Researcher: The target is a DUF3788 domain-containing protein from Lacrimispora sp.

Target sequence: MYERLLDKSIRPNITNMIEWCGESGTLFTELKQFMTEVKNAQNEIRFPYGNGYGWCVTYRKNQKLLCDVFPECGALNVMLRLSDDSFQKAYSSLTQYTQEQIDARYPCGNGGWIHDRITNKKHLDDIMKLLALK

Starting minibinder: MKIEELSKEEVEKKLREYVEKIENEKLSNKEFDEIFLDIKKMVERLNEVFSGELNEKQRELIKQFLHFSKFSSDLESAKEILKMYFAAQ

This is the structural model for those sequences.
């Protein structure tokens, strides 16, 4: 259930990641299009945090990390940091699911980190609203 | 000098140097990873050896760094935490 790509010796390409996401592969693709076309981000396939996290796509713009996207069996997981102010600006416009992720964020300076598992379009739209604020 | 031999002041000096480097230099992806890893080692030493010499705010910031370092190597977040660490008295 939501298994990640954990073998560092087997580097996936984007197609492999989309296939791994299964039915959520279209959400992975839509997010990639948003990051590339709207946020104008560069992407890189990385294995940054060992076997606890697995392979991801890292999105950066001008050396600034925007998010990491981990393909999971049946889902994708987006890790991002926003300022507390940005989370609050968006909060009332988000689904309860995403609000719960924000409520559980890990503090980091004047902001916090969320780990948001996405399995449907409503939750993808929420994460894209948050990423628009970066 | 080995990291296990550094005093609190020496660790903090190296961390200040890294903050300056992150703010003022254009870094390659390789440099990003190397700098982040070294910062993590220095922060681990602050936590493991010098926590009793830190105030409550500094200890909280160190915990925040060590937590996100398990799933991110974001130098911007590292820089922000370190600047707040040094601003705390």
């Amino acid at each position: 259930m939501y298994e990640r790509l954990l073998d560092k010796s087997i580097r996936p390409n984007i197609t492999n990641m989309i296939e791994w996401c299964g039915e959520s592969g279209t959400l992975f693709t839509e997010l990639k299009q948003f990051m590339t076309e709207v946020k104008n981000a560069q992407n890189e396939i990385r294995f940054p945090y060992g076997n606890g996290y697995g392979w991801c796509v890292t999105y950066r713009k001008n050396q600034k990390l925007l998010c990491d996207v981990f393909p999971e069996c049946g889902a994708l997981n987006v890790m991002l940091r926003l300022s507390d102010d940005s989370f609050q600006k968006a909060y009332s416009s988000l689904t309860q699911y995403t609000q719960e992720q924000i409520d559980a964020r890990y503090p980091c300076g004047n902001g916090g980190w969320i780990h948001d598992r996405i399995t449907n379009k409503k939750h993808l739209d929420d994460i894209m609203k948050l990423l628009a604020l970066k | 000098m080995k990291i296990e031999e550094l005093s609190k002041e020496e660790v903090e000096k190296k961390l200040r140097e890294y903050v300056e480097k992150i703010e003022n230099e254009k870094l390659s992806n390789k440099e990003f990873d190397e700098i982040f890893l070294d910062i993590k080692k220095m922060v681990e030493r602050l936590n493991e050896v010098f926590s009793g010499e830190l105030n409550e705010k500094q200890r909280e910031l160190i915990k925040q760094f060590l937590h996100f370092s398990k799933f991110s190597s974001d130098l911007e977040s590292a820089k922000e935490i370190l600047k707040m660490y040094f601003a705390a008295q």

Modeller: All structures and binding outcomes here are computed predictions, not measurements.

Researcher: The first round changes the binder with K70L and E80A. What happens?

Modeller: The pair is predicted to be harmful. K70 only grazes the target's Y49 and Y53, whereas E80 forms a salt bridge with target R81 and a hydrogen bond to the N110 backbone. Alanine can do neither, a plausible cause, but the variant cannot be placed reliably and either change could be responsible.

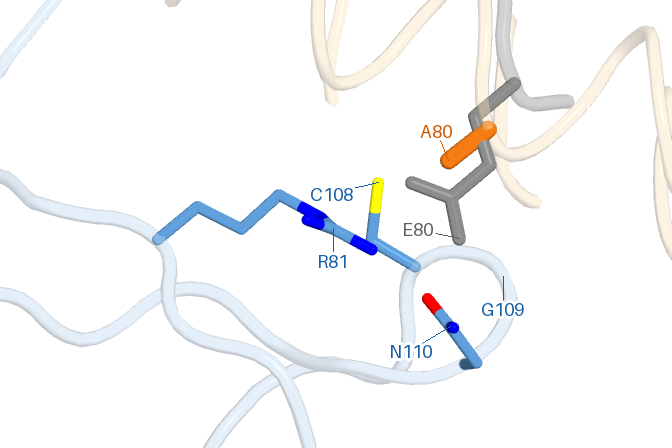
E80A beside target R81 and N110, with the old side chain gray, the new one orange and target residues blue. Dashes in these pictures mark polar contacts in a single prediction; the text follows the consensus of the predictions, so the two can differ.

Researcher: What about F68L on the starting design?

Modeller: It is predicted to bind much more weakly. F68, in helix 3, rests against target C108 and W113, and with leucine no dependable binding arrangement emerges. That surface may need a broad, flat ring.

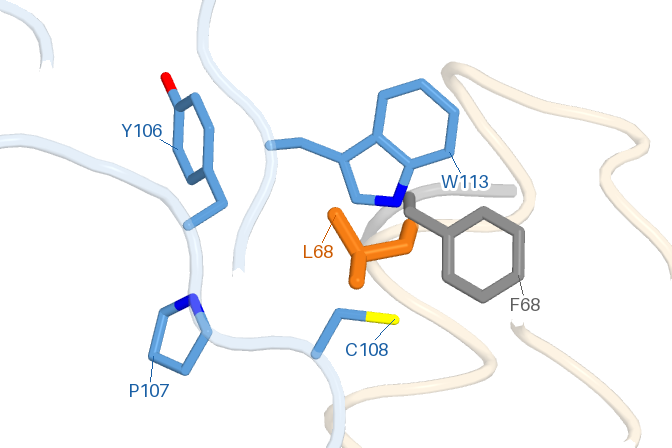
F68L near target C108 and W113.

Researcher: And S72A?

Modeller: This is predicted to bind more tightly and becomes the working design. Both serine and alanine at this loop position touch target W113. Dropping the hydroxyl probably suits the largely nonpolar indole ring.

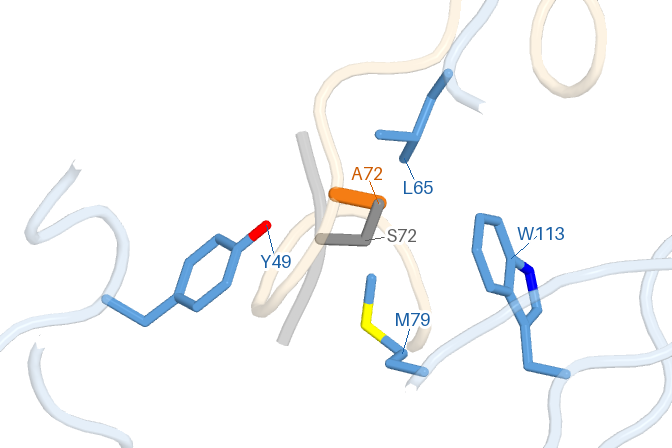
S72A near target Y49, L65, M79 and W113.

Researcher: What does adding L27F do?

Modeller: It is predicted to be harmless, with no clear gain, so it is not kept. This loop residue retains its backbone hydrogen bond to target Q63. The ring adds contact with Q63, apparently to little effect.

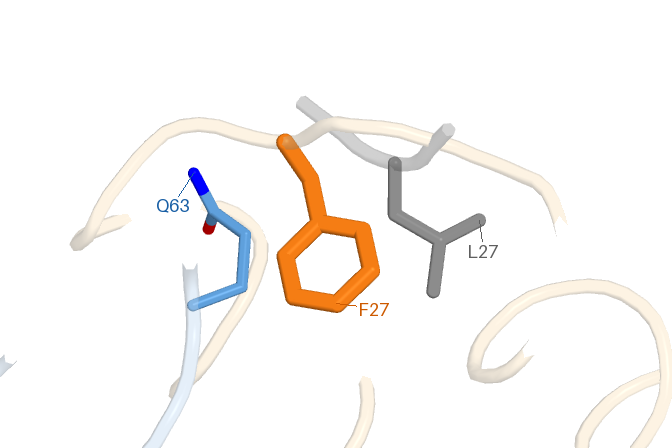
L27F beside target Q63.

Researcher: How do H67N and A72V fare together?

Modeller: They are predicted to be very harmful, leaving the complex uncertain. In the working design, H67 lies against target Y106 and A72 against target W113. Asparagine gives up a ring and branched valine may crowd the loop, but their effects cannot be separated.

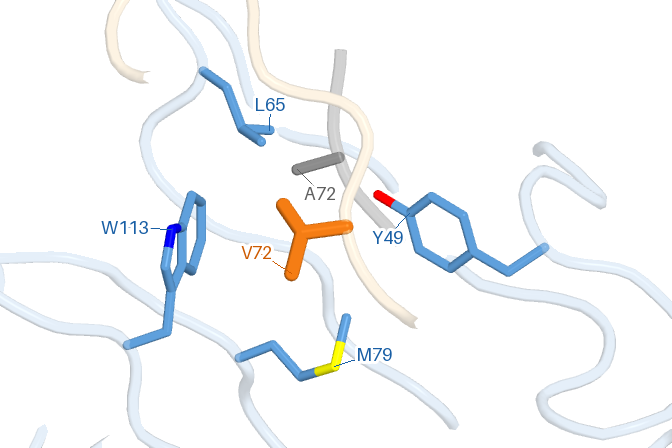
A72V near target Y49, L65, M79 and W113.

Researcher: What about E80R?

Modeller: Binding is predicted to be far weaker. Arginine in helix 4 still touches target R81, but the salt bridge gives way to two neighbouring positive charges, which likely repel. The hydrogen bond to target N110 disappears, as does binder M84's contact with that residue.

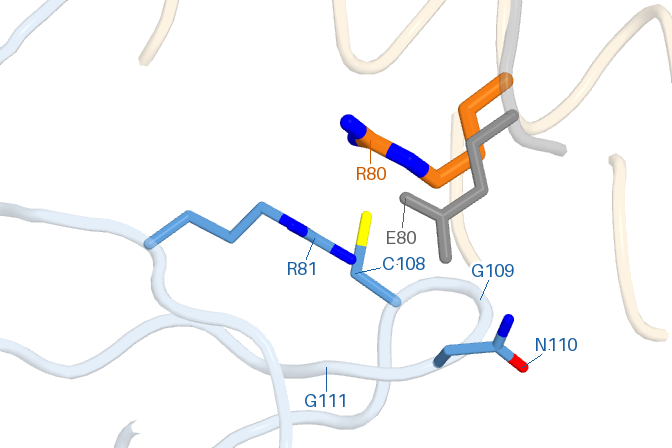
E80R beside target R81 and N110.

Researcher: And E80Y at the same position?

Modeller: It is predicted to bind much more weakly, with no trustworthy placement. Tyrosine is bulky and uncharged, so it cannot replace the salt bridge to target R81. The position seems to favor an acid.

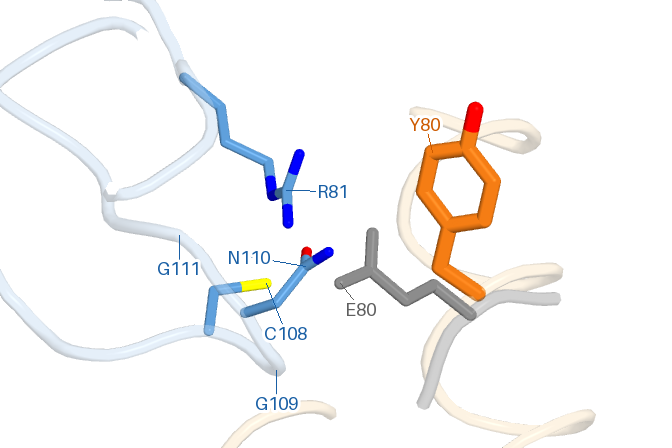
E80Y beside target R81 and N110.

Researcher: What does A72P do?

Modeller: Proline is predicted to be very harmful. Alanine sits against target W113, while the variant has no reliable bound structure. Proline restricts the backbone and removes its amide hydrogen, which may distort this loop.

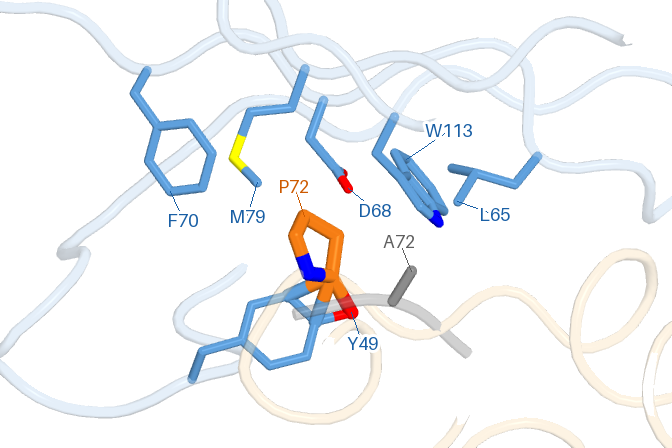
A72P near target Y49, L65, M79 and W113.

Researcher: This round pairs Q64E with H67E. What is the result?

Modeller: The design is predicted to bind more weakly. Binder residue 64 keeps its contact with target P107 and its hydrogen bond to the G109 backbone, but loses C108. Residue 67 now only brushes target Y106, although binder F71 gains contact there. Two carboxylates may be poorly suited to this uncharged patch.

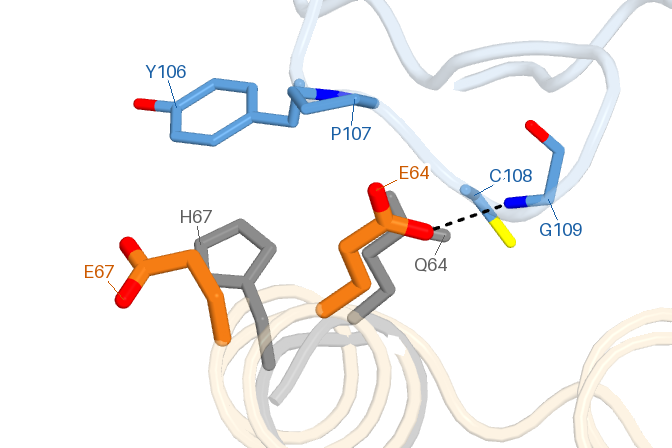
Q64E and H67E along target Y106, P107, C108 and G109.

Researcher: What about F71V with S77D?

Modeller: Together they are predicted to be very harmful, and the binder's position becomes uncertain. F71 reaches from helix 3 to target Y53, M79, W113 and H115, while S77 only skims target R81, C108 and W113. Valine is probably too small for the phenylalanine's pocket, though the aspartate could also contribute.

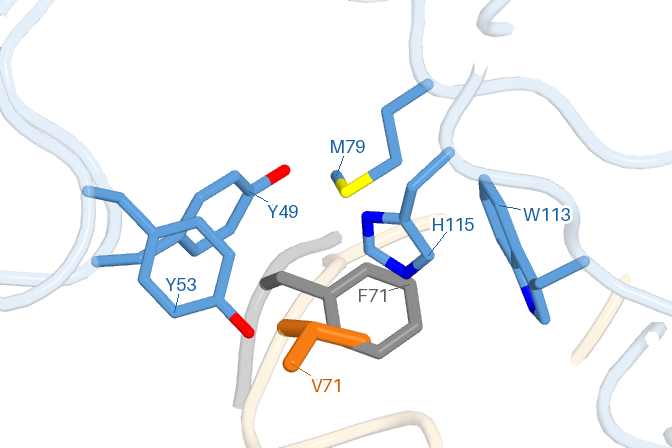
F71V among target Y53, M79, W113 and H115.

Researcher: And L27F combined with E80D?

Modeller: This pair is predicted to be helpful, and both join S72A in the working design. F27 again adds contact with target Q63. D80 keeps the salt bridge to target R81 but loses the hydrogen bond to N110, and binder N29 gains one to target R60. Since L27F alone makes little difference, the shorter acid probably supplies the gain, by itself or together with F27.

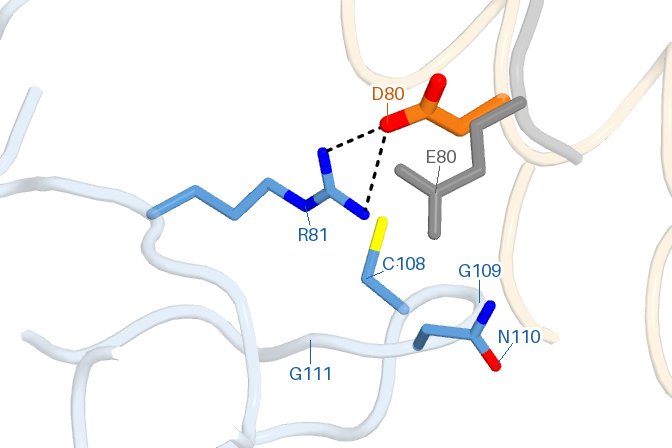
E80D beside target R81 and N110.

Researcher: What follows from E25K and I81K?

Modeller: The variant is predicted to bind far more weakly, without a credible bound arrangement. Beforehand, the binder's loop residue E25 has a backbone hydrogen bond to target Q63, and I81 in helix 4 meets target C108. Putting a charge into that nonpolar contact seems the likelier problem, though neither change is isolated.

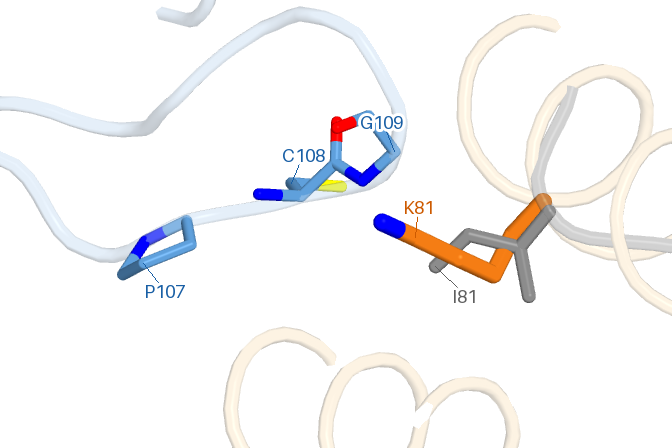
I81K near target P107, C108 and G109, with the variant overlaid on the earlier design's pose.

Researcher: How about F32N and E76K?

Modeller: They are predicted to be very harmful, and the binder sits differently. F32 in helix 2 leans on target R60 and Q63, and E76 lightly touches target K64 and R81. Neither replacement holds a lasting contact. Losing the ring and bringing lysine near positive residues could both matter.

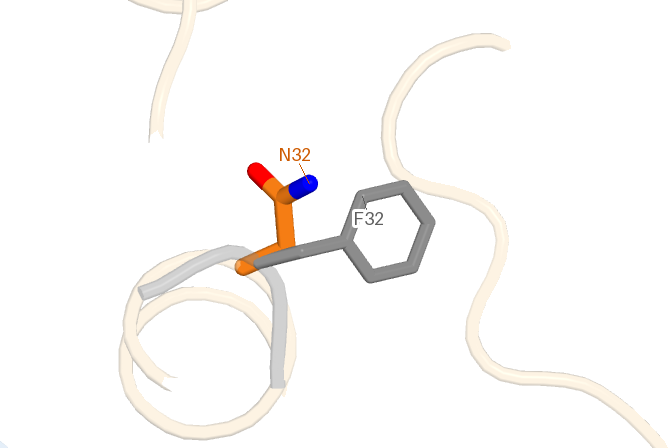
F32N with the old binder overlaid on the new pose, where no target residue is close enough to draw.

Researcher: What do H67I and F71W do?

Modeller: The design is predicted to bind more tightly, so both are carried forward. I67 preserves the contact with target Y106. W71 keeps target Y53, M79, W113 and H115 and also reaches Y106. Elsewhere, binder N29 gains a hydrogen bond to target E44 and binder E76 settles against target K64, while binder E25 loses its backbone bond to target Q63. Fuller nonpolar packing may explain the gain, but the credit belongs to the pair.

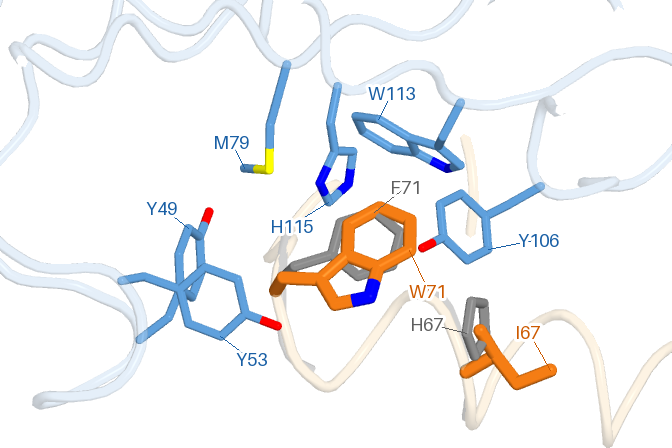
F71W and H67I among target Y53, M79, Y106, W113 and H115.

Researcher: And M84S?

Modeller: Weaker binding is predicted. M84 in helix 4 covers the target's loop at G109 and N110, whereas serine makes no steady contact, presumably because it is too short.

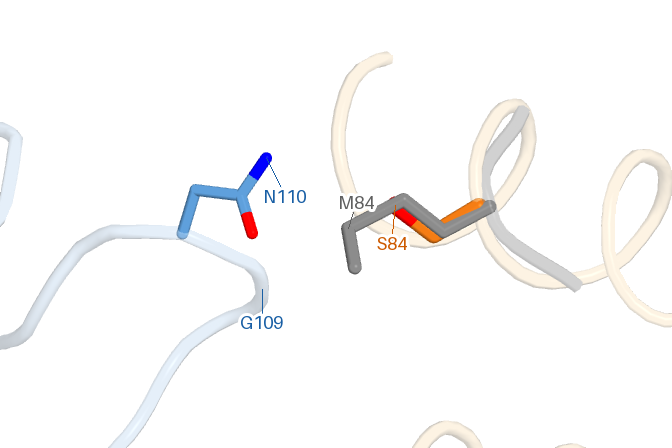
M84S near target G109 and N110.

Researcher: What about Q64M with F68Y?

Modeller: That combination is predicted to be very harmful and yields no reliable complex. Q64 touches target P107 and hydrogen-bonds to the G109 backbone, using an amide that methionine lacks. Tyrosine adds a hydroxyl to the ring that meets target C108 and W113, where it may not fit. Either could explain the loss.

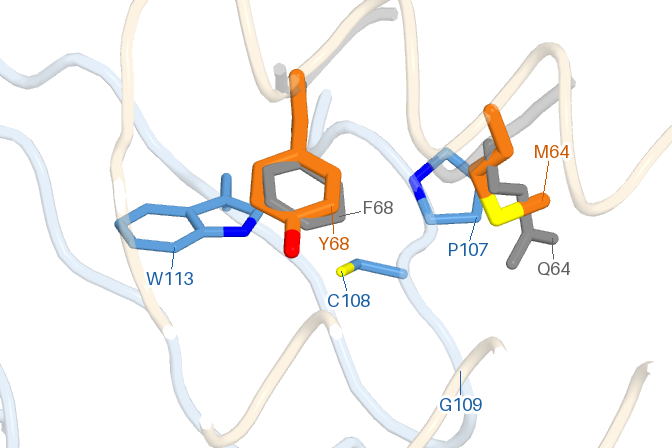
F68Y and Q64M near target P107, C108, G109 and W113.

Researcher: How do W71F and M84Q fare?

Modeller: They are predicted to bind much more weakly than the working design. Phenylalanine stays in the pocket but loses target Y106. Glutamine trades methionine's packing against target G109 and N110 for a hydrogen bond to N110. Binder N29 gains packing with target R60 but loses its bond to target E44. Reduced nonpolar contact at both changed positions may be the cause.

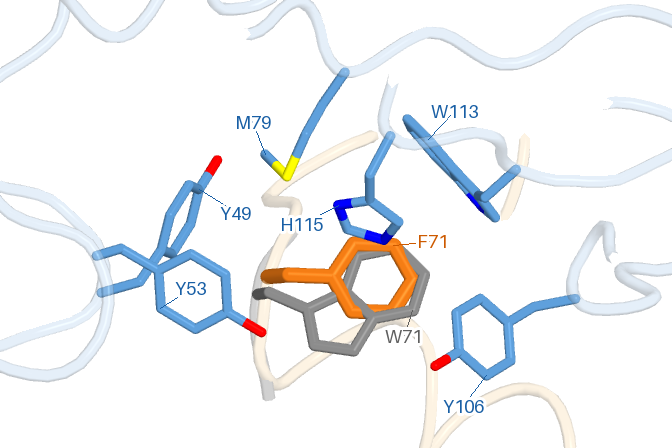
W71F among target Y53, M79, Y106, W113 and H115.

Researcher: Which design is best overall?

Modeller: The one carrying L27F, H67I, F71W, S72A and E80D. It is predicted to bind far more tightly than the start, with a confidently modelled interface.

Final sequence: MKIEELSKEEVEKKLREYVEKIENEKFSNKEFDEIFLDIKKMVERLNEVFSGELNEKQRELIKQFLIFSKWASDLESAKDILKMYFAAQ

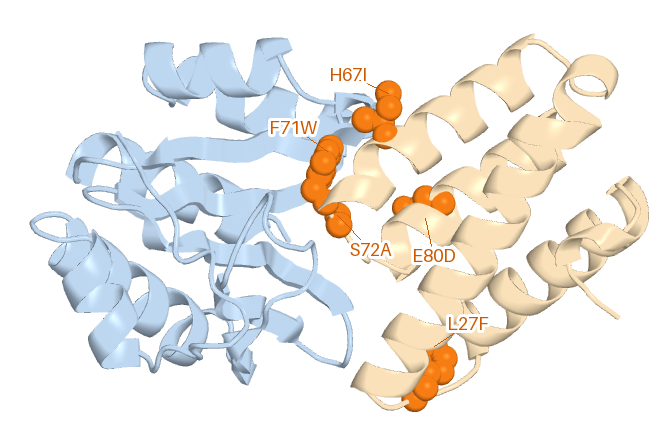
The whole final complex, with the target pale blue, the binder pale orange and side chains that differ from the start as orange spheres.

Researcher: So what does this target want from a binder?

Modeller: The predictions favor a nonpolar core against the target's strands. Binder F68 covers target C108 and W113, where leucine is a poor substitute. A large aromatic at binder position 71 fills the pocket of target Y53, M79, W113 and H115, with tryptophan doing best alongside I67, both touching target Y106. Position 72 favors small, nonpolar alanine.

Around that core, the predictions favor an acid at binder position 80 facing target R81, with aspartate in the best design, and methionine at 84 over target G109 and N110. Paired changes suggest, less firmly, keeping the binder's Q64 amide and hydrophobic F32 and I81. Binder N29, D33 and E76 supply polar links to target E44 and R60, R46, and K64 respectively, though their individual worth is unknown.

The predictions argue against shrinking the core aromatics or M84, putting proline at 72, and removing or reversing the charge at 80. More tentatively, they disfavor adding charges against the target's stretch from Y106 to C108.